# Tuning a nanobody against CutA

A lone tryptophan sits on a strand at this site on CutA, a bacterial divalent-cation tolerance protein. Tyrosines and glutamates keep it company, with loops and helices completing the surface.

Target sequence: MDAIIQVTTTGDSKEMMEKIGRIIVEQRLASCAQVGGPIKSIYRWKGKIEETEEWVCILKSTKVHYEDIQKKIRELHSYEVPEIVSIEIDRALPDYERWVRDETENHR

Starting nanobody: QVQLQESGGGLVQAGGSLRLSCAASGNTFSDYAMGWYRQAPGKEREFVAAIKSDGSTNYADSVKGRFTISRDNAKNTVYLQMNSLKPEDTAVYYCASLRPSYWGQGTQVTVSS

Co-folded model of the target and the binder:
């Protein structure tokens, strides 16, 4: 049984995060996309602490789709090395989990 | 650490063209994805276009097909070719590095109807 997953990506454009989410859902690579923000991102880059404002795109999908999701995000994302991370969802409401699986299958 | 200076803005009639330039100095230009953003009065700054170090590009839907971003790493310069300009393209245009974000001062583009 293929695990359901949550994939997170972040960027400096709300419009870009919405576009990524829309395309991935339209292509049935994820059942939904949740775009939120702004968030403050604090990170180290070349020895310095940087702070910036970003937006988050959170995707619900199944594990078999991760590589295709990562590829699509990389194609659409403006960053050189964007955050693209996945966590496996340990437990979910059964009807929600079924919906995630149904919406990420290639059906017409 | 990256200093950015935009040029090429101005007043243009609808349907016209402008080419913006962004000269970078300081740290190594070729390490950065670079982009153009714009801000119209009373609106939030919005993404326009980006170009990665390998030359791959991304565009906002509102400018796709009309604007072209390019870079010349030998000159540490990013360009935005703007064709088929519309009054809604009127804004201050900012050059920026992307993650980390360093911003230029902006150049005004005004498109008259």
């Amino acid at each position: 049984m293929d695990a359901i997953i949550q994939v997170t990506t972040t960027g400096d454009s709300k419009e870009m995060m919405e576009k990524i989410g829309r395309i991935i859902v339209e292509q049935r690579l994820a059942s939904c996309a949740q775009v939120g923000g702004p968030i403050k991102s604090i990170y180290r880059w070349k020895g310095k602490i940087e702070e910036t404002e970003e937006w988050v795109c959170i995707l619900k999908s199944t594990k078999v789709h991760y590589e295709d999701i990562q590829k699509k995000i990389r194609e659409l994302h403006s960053y050189e090395v964007p955050e693209i991370v996945s966590i496996e969802i340990d437990r979910a409401l059964p009807d929600y989990e079924r919906w995630v699986r149904d919406e990420t299958e290639n059906h017409r | 650490q990256v200093q950015l200076q935009e040029s090429g803005g101005g007043l243009v009639q609808a349907g016209g063209s402008l080419r913006l330039s962004c000269a970078a100095s300081g740290n190594t230009f070729s390490d950065y994805a670079m982009g153009w953003y714009r801000q119209a009065p009373g609106k939030e700054r919005e993404f326009v276009a980006a170009i990665k170090s390998d030359g791959s590009t991304n565009y906002a839907d509102s400018v796709k097909g009309r604007f072209t971003i390019s870079r010349d790493n030998a000159k540490n310069t990013v360009y935005l070719q703007m064709n088929s300009l519309k009054p809604e393209d009127t804004a201050v245009y900012y050059c920026a590095s992307l993650r980390p974000s360093y911003w230029g001062q902006g150049t005004q583009v005004t498109v008259s109807s």

Structures and outcomes all came from a prediction model's interface score, and nothing was measured at the bench. Each mutant was built on, and compared with, the incumbent, the best design so far. Numbering runs sequentially along each chain, not by an antibody scheme.

## A50I/S53E/N58G

In the binder's CDR2, Ala50 rested against target Ser78, Ser53 hydrogen-bonded to target Glu80, and Asn58 bonded to the backbone of target Glu75 and Leu76. The mutant ranked far lower and could not be docked reliably. Crowding, repulsion between glutamates or lost hydrogen bonds could each have been responsible.

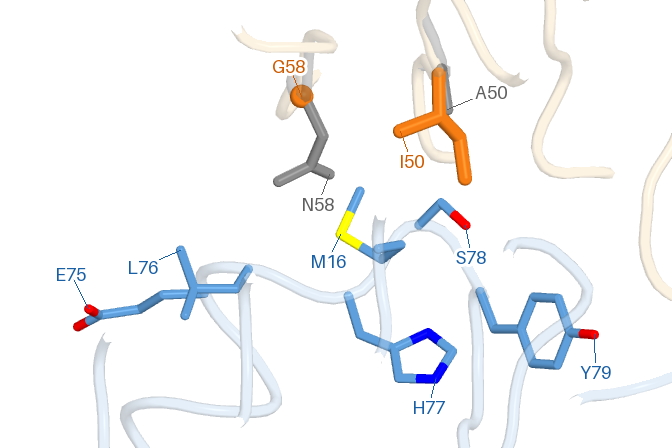
N58G and A50I overlaid on the earlier pose near target Glu75, Leu76 and Ser78, with old side chains gray, new ones orange and target residues blue. Dashes in these pictures mark polar contacts in a single prediction; the text counts only contacts that most of the models share.

## Y32R/Y102K

Tyr32 in CDR1 grazed target Glu80, while Tyr102 in CDR3 hydrogen-bonded to target Glu50. The pair was predicted to be beneficial and became the incumbent. Lys102 formed a salt bridge with Glu50, Arg32 brushed target Trp45 and Glu80, and binder Ser101 gained a hydrogen bond to target Asp12. Positive charge plausibly suited this acidic surface, though neither substitution was tested alone.

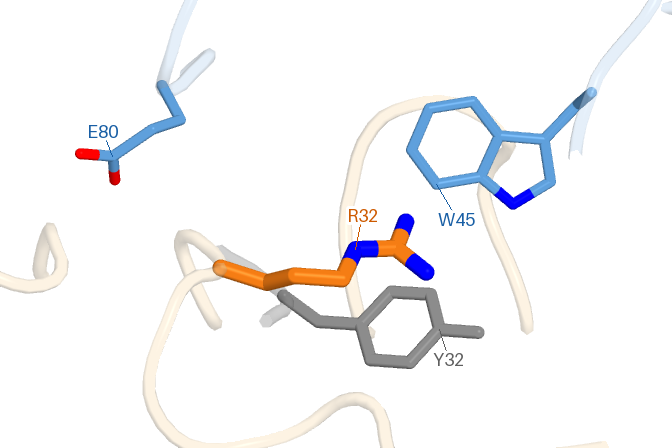
Y32R beside target Trp45 and Glu80.

## A33S/S101G/K102Y

Ala33 in CDR1 lay against target Tyr79 and Glu80, Ser101 bonded to target Asp12, and Lys102 paired with target Glu50. This mutant underperformed badly in silico. Ser33 added hydrogen bonds to target Ser78 and Glu80, but Gly101 lost Asp12 and Tyr102 reduced the salt bridge to a hydrogen bond. Those losses, or a floppier CDR3, may have outweighed the gains.

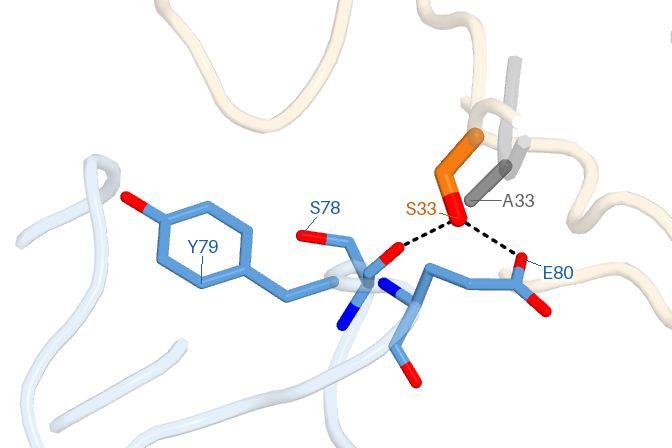
A33S with target Ser78, Tyr79 and Glu80.

## A50V

The methyl group of Ala50 touched target Ser78. Valine was inferior by the score. It met the same serine and gained nothing, suggesting little room for a branched side chain.

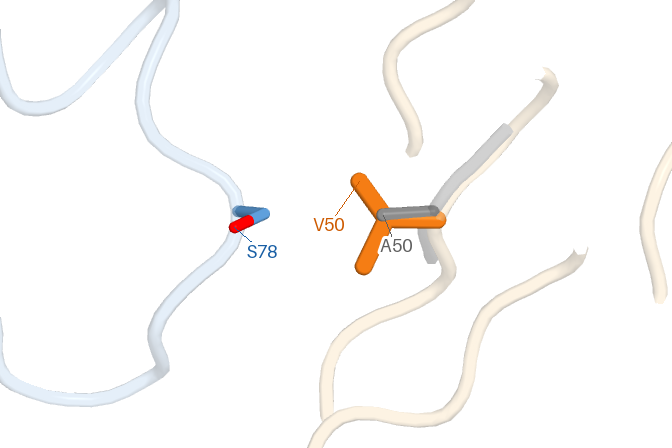
A50V next to target Ser78.

## K52R/R99L/P100R

Lys52 in CDR2 hydrogen-bonded to the backbone of target Arg74 and His77. In CDR3, Arg99 lay along target Tyr43 and Tyr79 and formed a salt bridge with Glu54, while Pro100 nestled against target Tyr43, Trp45 and Glu50. The mutant ranked far lower. With no trustworthy binding mode predicted, the blame could not be divided.

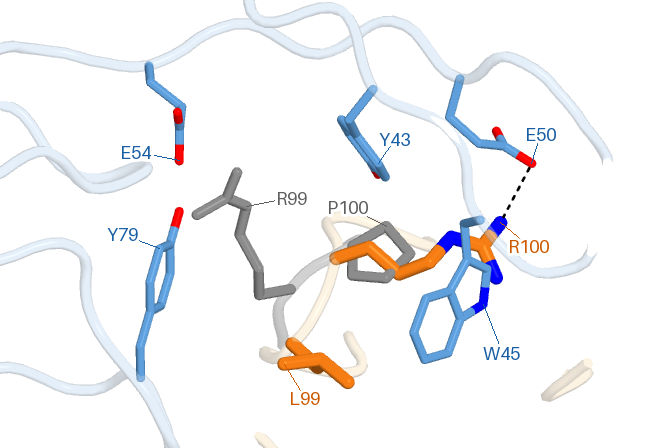
P100R and R99L among target Tyr43, Trp45, Glu50, Glu54 and Tyr79.

## P100K

This substitution changed only Pro100, the neighbor of target Tyr43, Trp45 and Glu50. It was predicted to be strongly deleterious. Despite the nearby glutamate, lysine found no stable partner, and binder Ser101 lost its bond to target Asp12. Proline probably supplied both a compact surface for the aromatic rings and a stiff loop.

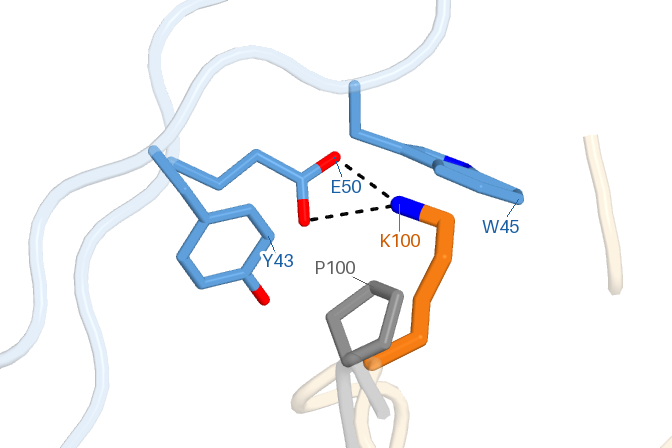
P100K near target Tyr43, Trp45 and Glu50.

## R99G

Arg99 spanned target Tyr43, Tyr79 and Glu54. Glycine underperformed in silico. It kept only a glancing touch on Tyr79, and binder Pro100 lost contact with target Glu50. Removing the side chain likely cost both aromatic packing and charge pairing.

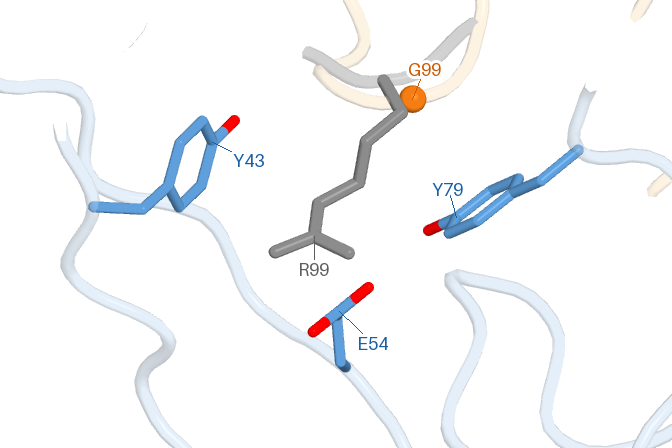
R99G with target Tyr43, Glu54 and Tyr79.

## N58V

Asn58 bonded to the backbone of target Glu75 and Leu76 and also leaned on Leu76. Valine was superior by the score and was carried forward. It gave up the hydrogen bonds but kept the leucine contact. A small nonpolar group may have suited that spot better, since an amide must shed water to form its bonds.

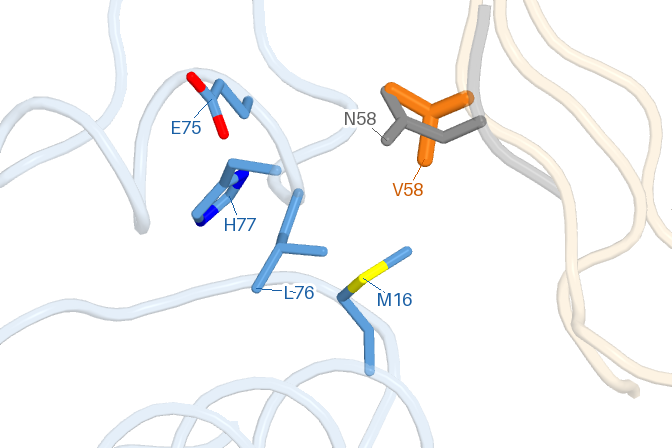
N58V near target Met16, Glu75, Leu76 and His77.

## S53L

Ser53 held target Glu80 through both its backbone and its hydroxyl. Leucine was predicted to be neutral, and the incumbent stayed. The backbone bond survived, packing replaced the hydroxyl's bond, and binder Asp31 gained a salt bridge to target Lys46. The hydroxyl therefore seemed dispensable.

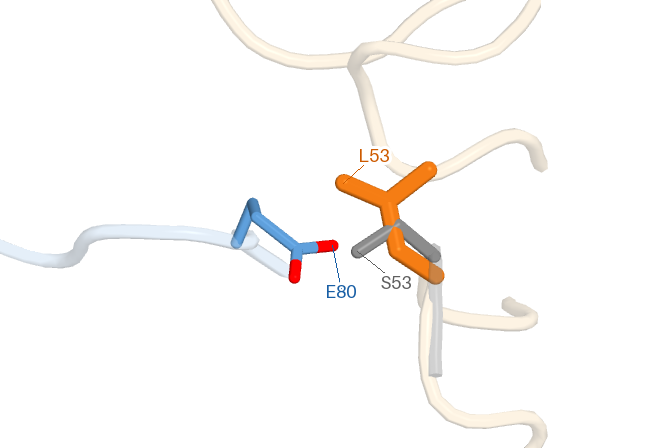
S53L beside target Glu80.

## K52N

Lys52 reached the backbone of target Arg74 and His77 and touched Ser78. With asparagine, the design ranked far lower, and its placement on the target became uncertain. The shorter, uncharged side chain probably could not replace an ammonium group among the carbonyls at the end of the target's helix.

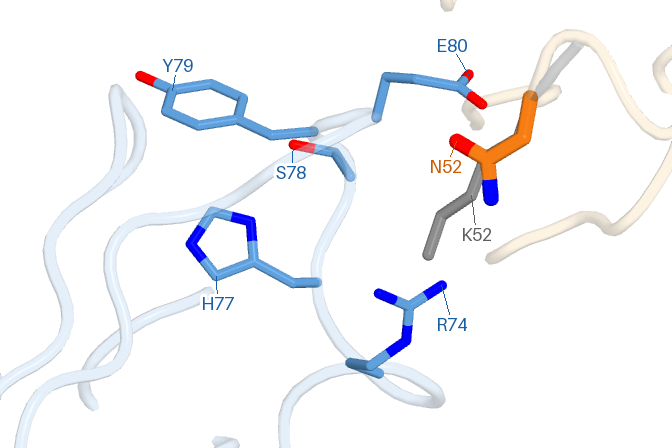
K52N overlaid on the earlier pose, near target Arg74, His77 and Ser78.

## L98Y

Leu98 in CDR3 sat against target Ser78 and Tyr79. Tyrosine was predicted to be deleterious. It kept both contacts and reached target Asp12, but framework Tyr37 lost its packing there, and binder Glu46 came close to the like-charged target Glu15. The larger ring may have disturbed the surrounding fit.

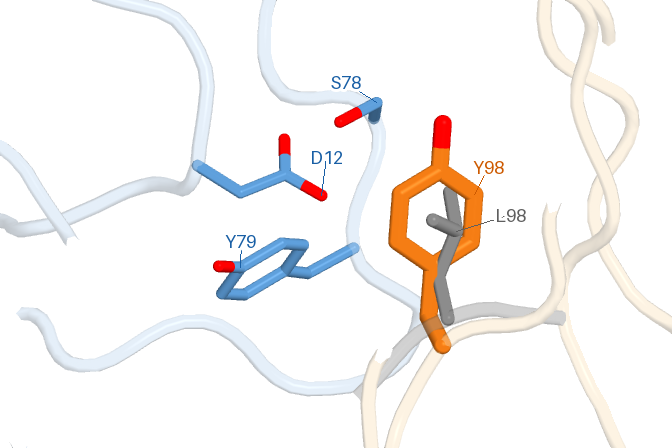
L98Y among target Asp12, Ser78 and Tyr79.

## T28S

Thr28 in CDR1 touched target Lys46. Serine ranked about level with the incumbent and was not kept. It hydrogen-bonded to that lysine, while binder Leu98 lost contact with target Tyr79. Either small hydroxyl residue appeared acceptable.

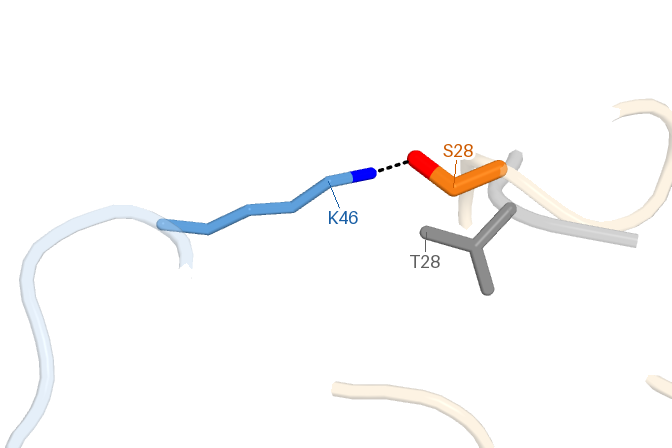
T28S next to target Lys46.

## A33S/L98I/S101P

Ala33 contacted target Glu80, Leu98 met target Ser78 and Tyr79, and Ser101 bonded to target Asp12. The mutant outperformed the incumbent in silico and replaced it. Ser33 hydrogen-bonded to Glu80 and the backbone of Ser78, Ile98 kept Tyr79, and Pro101 settled against target Thr52.

A33S had also appeared in a much poorer mutant, so its bonds were no guarantee. Both mutants lost the Asp12 bond, but this one kept Lys102 and introduced proline rather than glycine, perhaps stiffening CDR3. No single substitution could be credited.

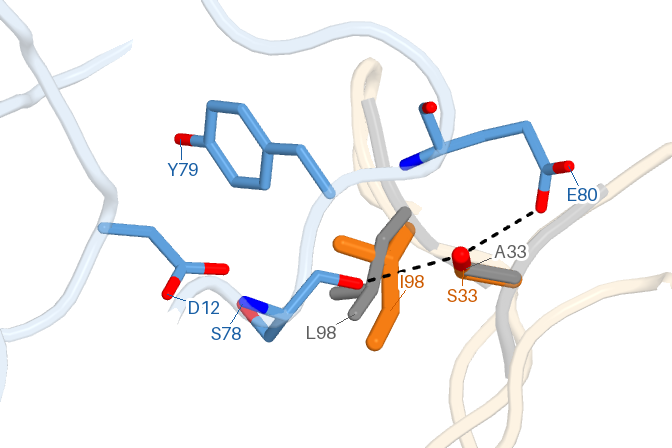
A33S and L98I with target Asp12, Ser78, Tyr79 and Glu80.

## V58L

Val58 rested on target Leu76. Leucine was inferior by the score. It also reached target His77 and Ser78, but framework Phe47 lost contact with Ser78, and packing against target Lys19 and Glu54 fell away. The extra bulk may have nudged the partners out of alignment.

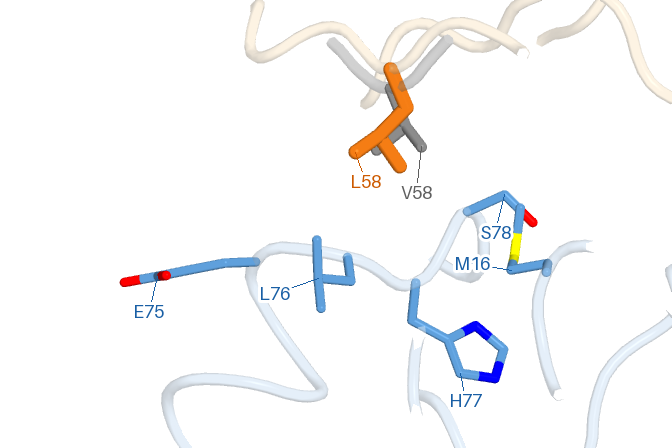
V58L near target Leu76, His77 and Ser78.

## R99I

Arg99 lay against target Tyr43, Tyr79 and Glu54, forming a salt bridge with the last. Isoleucine ranked lower. It retained both tyrosines but lost Glu54, suggesting that nonpolar packing could not replace arginine's reach and charge.

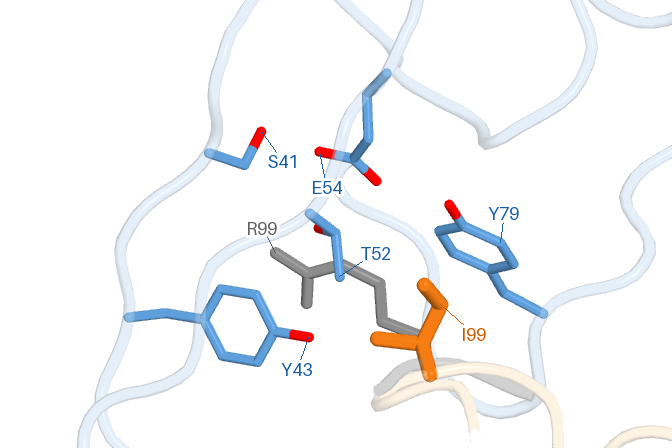
R99I among target Tyr43, Glu54 and Tyr79.

## V58D/R99L

Val58 covered target Leu76, and Arg99 linked target Tyr43, Tyr79 and Glu54. The pair was predicted to be severely deleterious, yielding no dependable complex. Placing a carboxylate beside a leucine and removing the salt bridge could both have contributed.

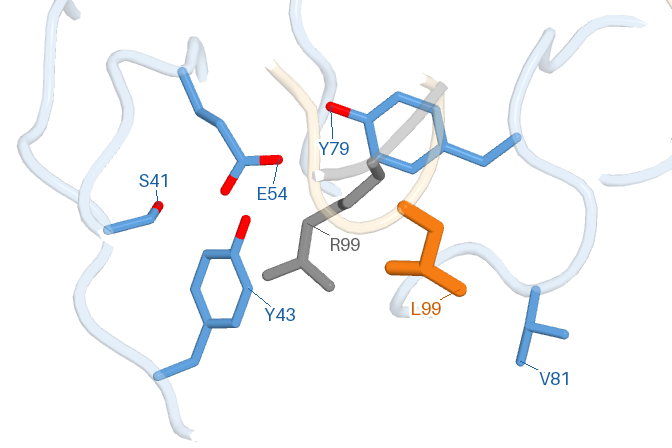
R99L with target Tyr43, Glu54 and Tyr79.

## What CutA wants from a binder

The best design carried Y32R/A33S/N58V/L98I/S101P/Y102K. It ranked far higher than the start, with a confidently predicted interface.

Final nanobody: QVQLQESGGGLVQAGGSLRLSCAASGNTFSDRSMGWYRQAPGKEREFVAAIKSDGSTVYADSVKGRFTISRDNAKNTVYLQMNSLKPEDTAVYYCASIRPPKWGQGTQVTVSS

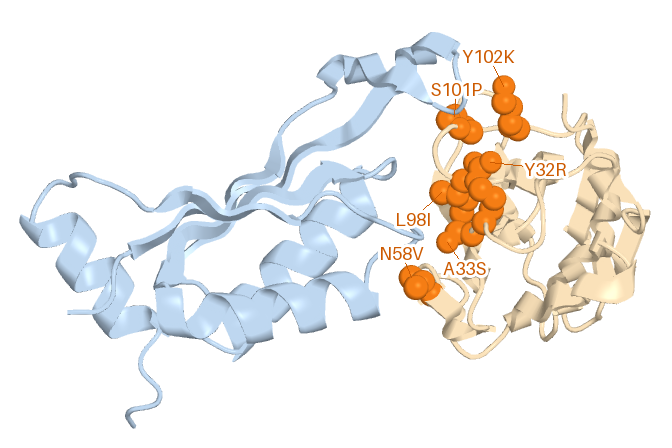
The final complex, with the target pale blue, the binder pale orange and side chains differing from the start as orange spheres.

The predictions favored three binder anchors: Lys52 reaching the target backbone at Arg74 and His77, Arg99 joining the target's tyrosines to Glu54, and Pro100 against target Tyr43 and Trp45. They preferred small side chains nearby, alanine at 50 against target Ser78 and valine at 58 against target Leu76. Positions 28 and 53 tolerated the changes tried.

Arg32, Ser33, Ile98, Pro101 and Lys102 were favored only in combinations, and the Lys102 salt bridge was absent from the final contacts. Framework Tyr37, Phe47 and Asp61 met target Asp12, Met16 and Lys19, respectively, but were never varied.

The predictions argued against shortening or neutralizing the basic anchors, replacing Pro100 with lysine, or adding bulk at 50, 58 or 98, even when a larger side chain touched more of the target.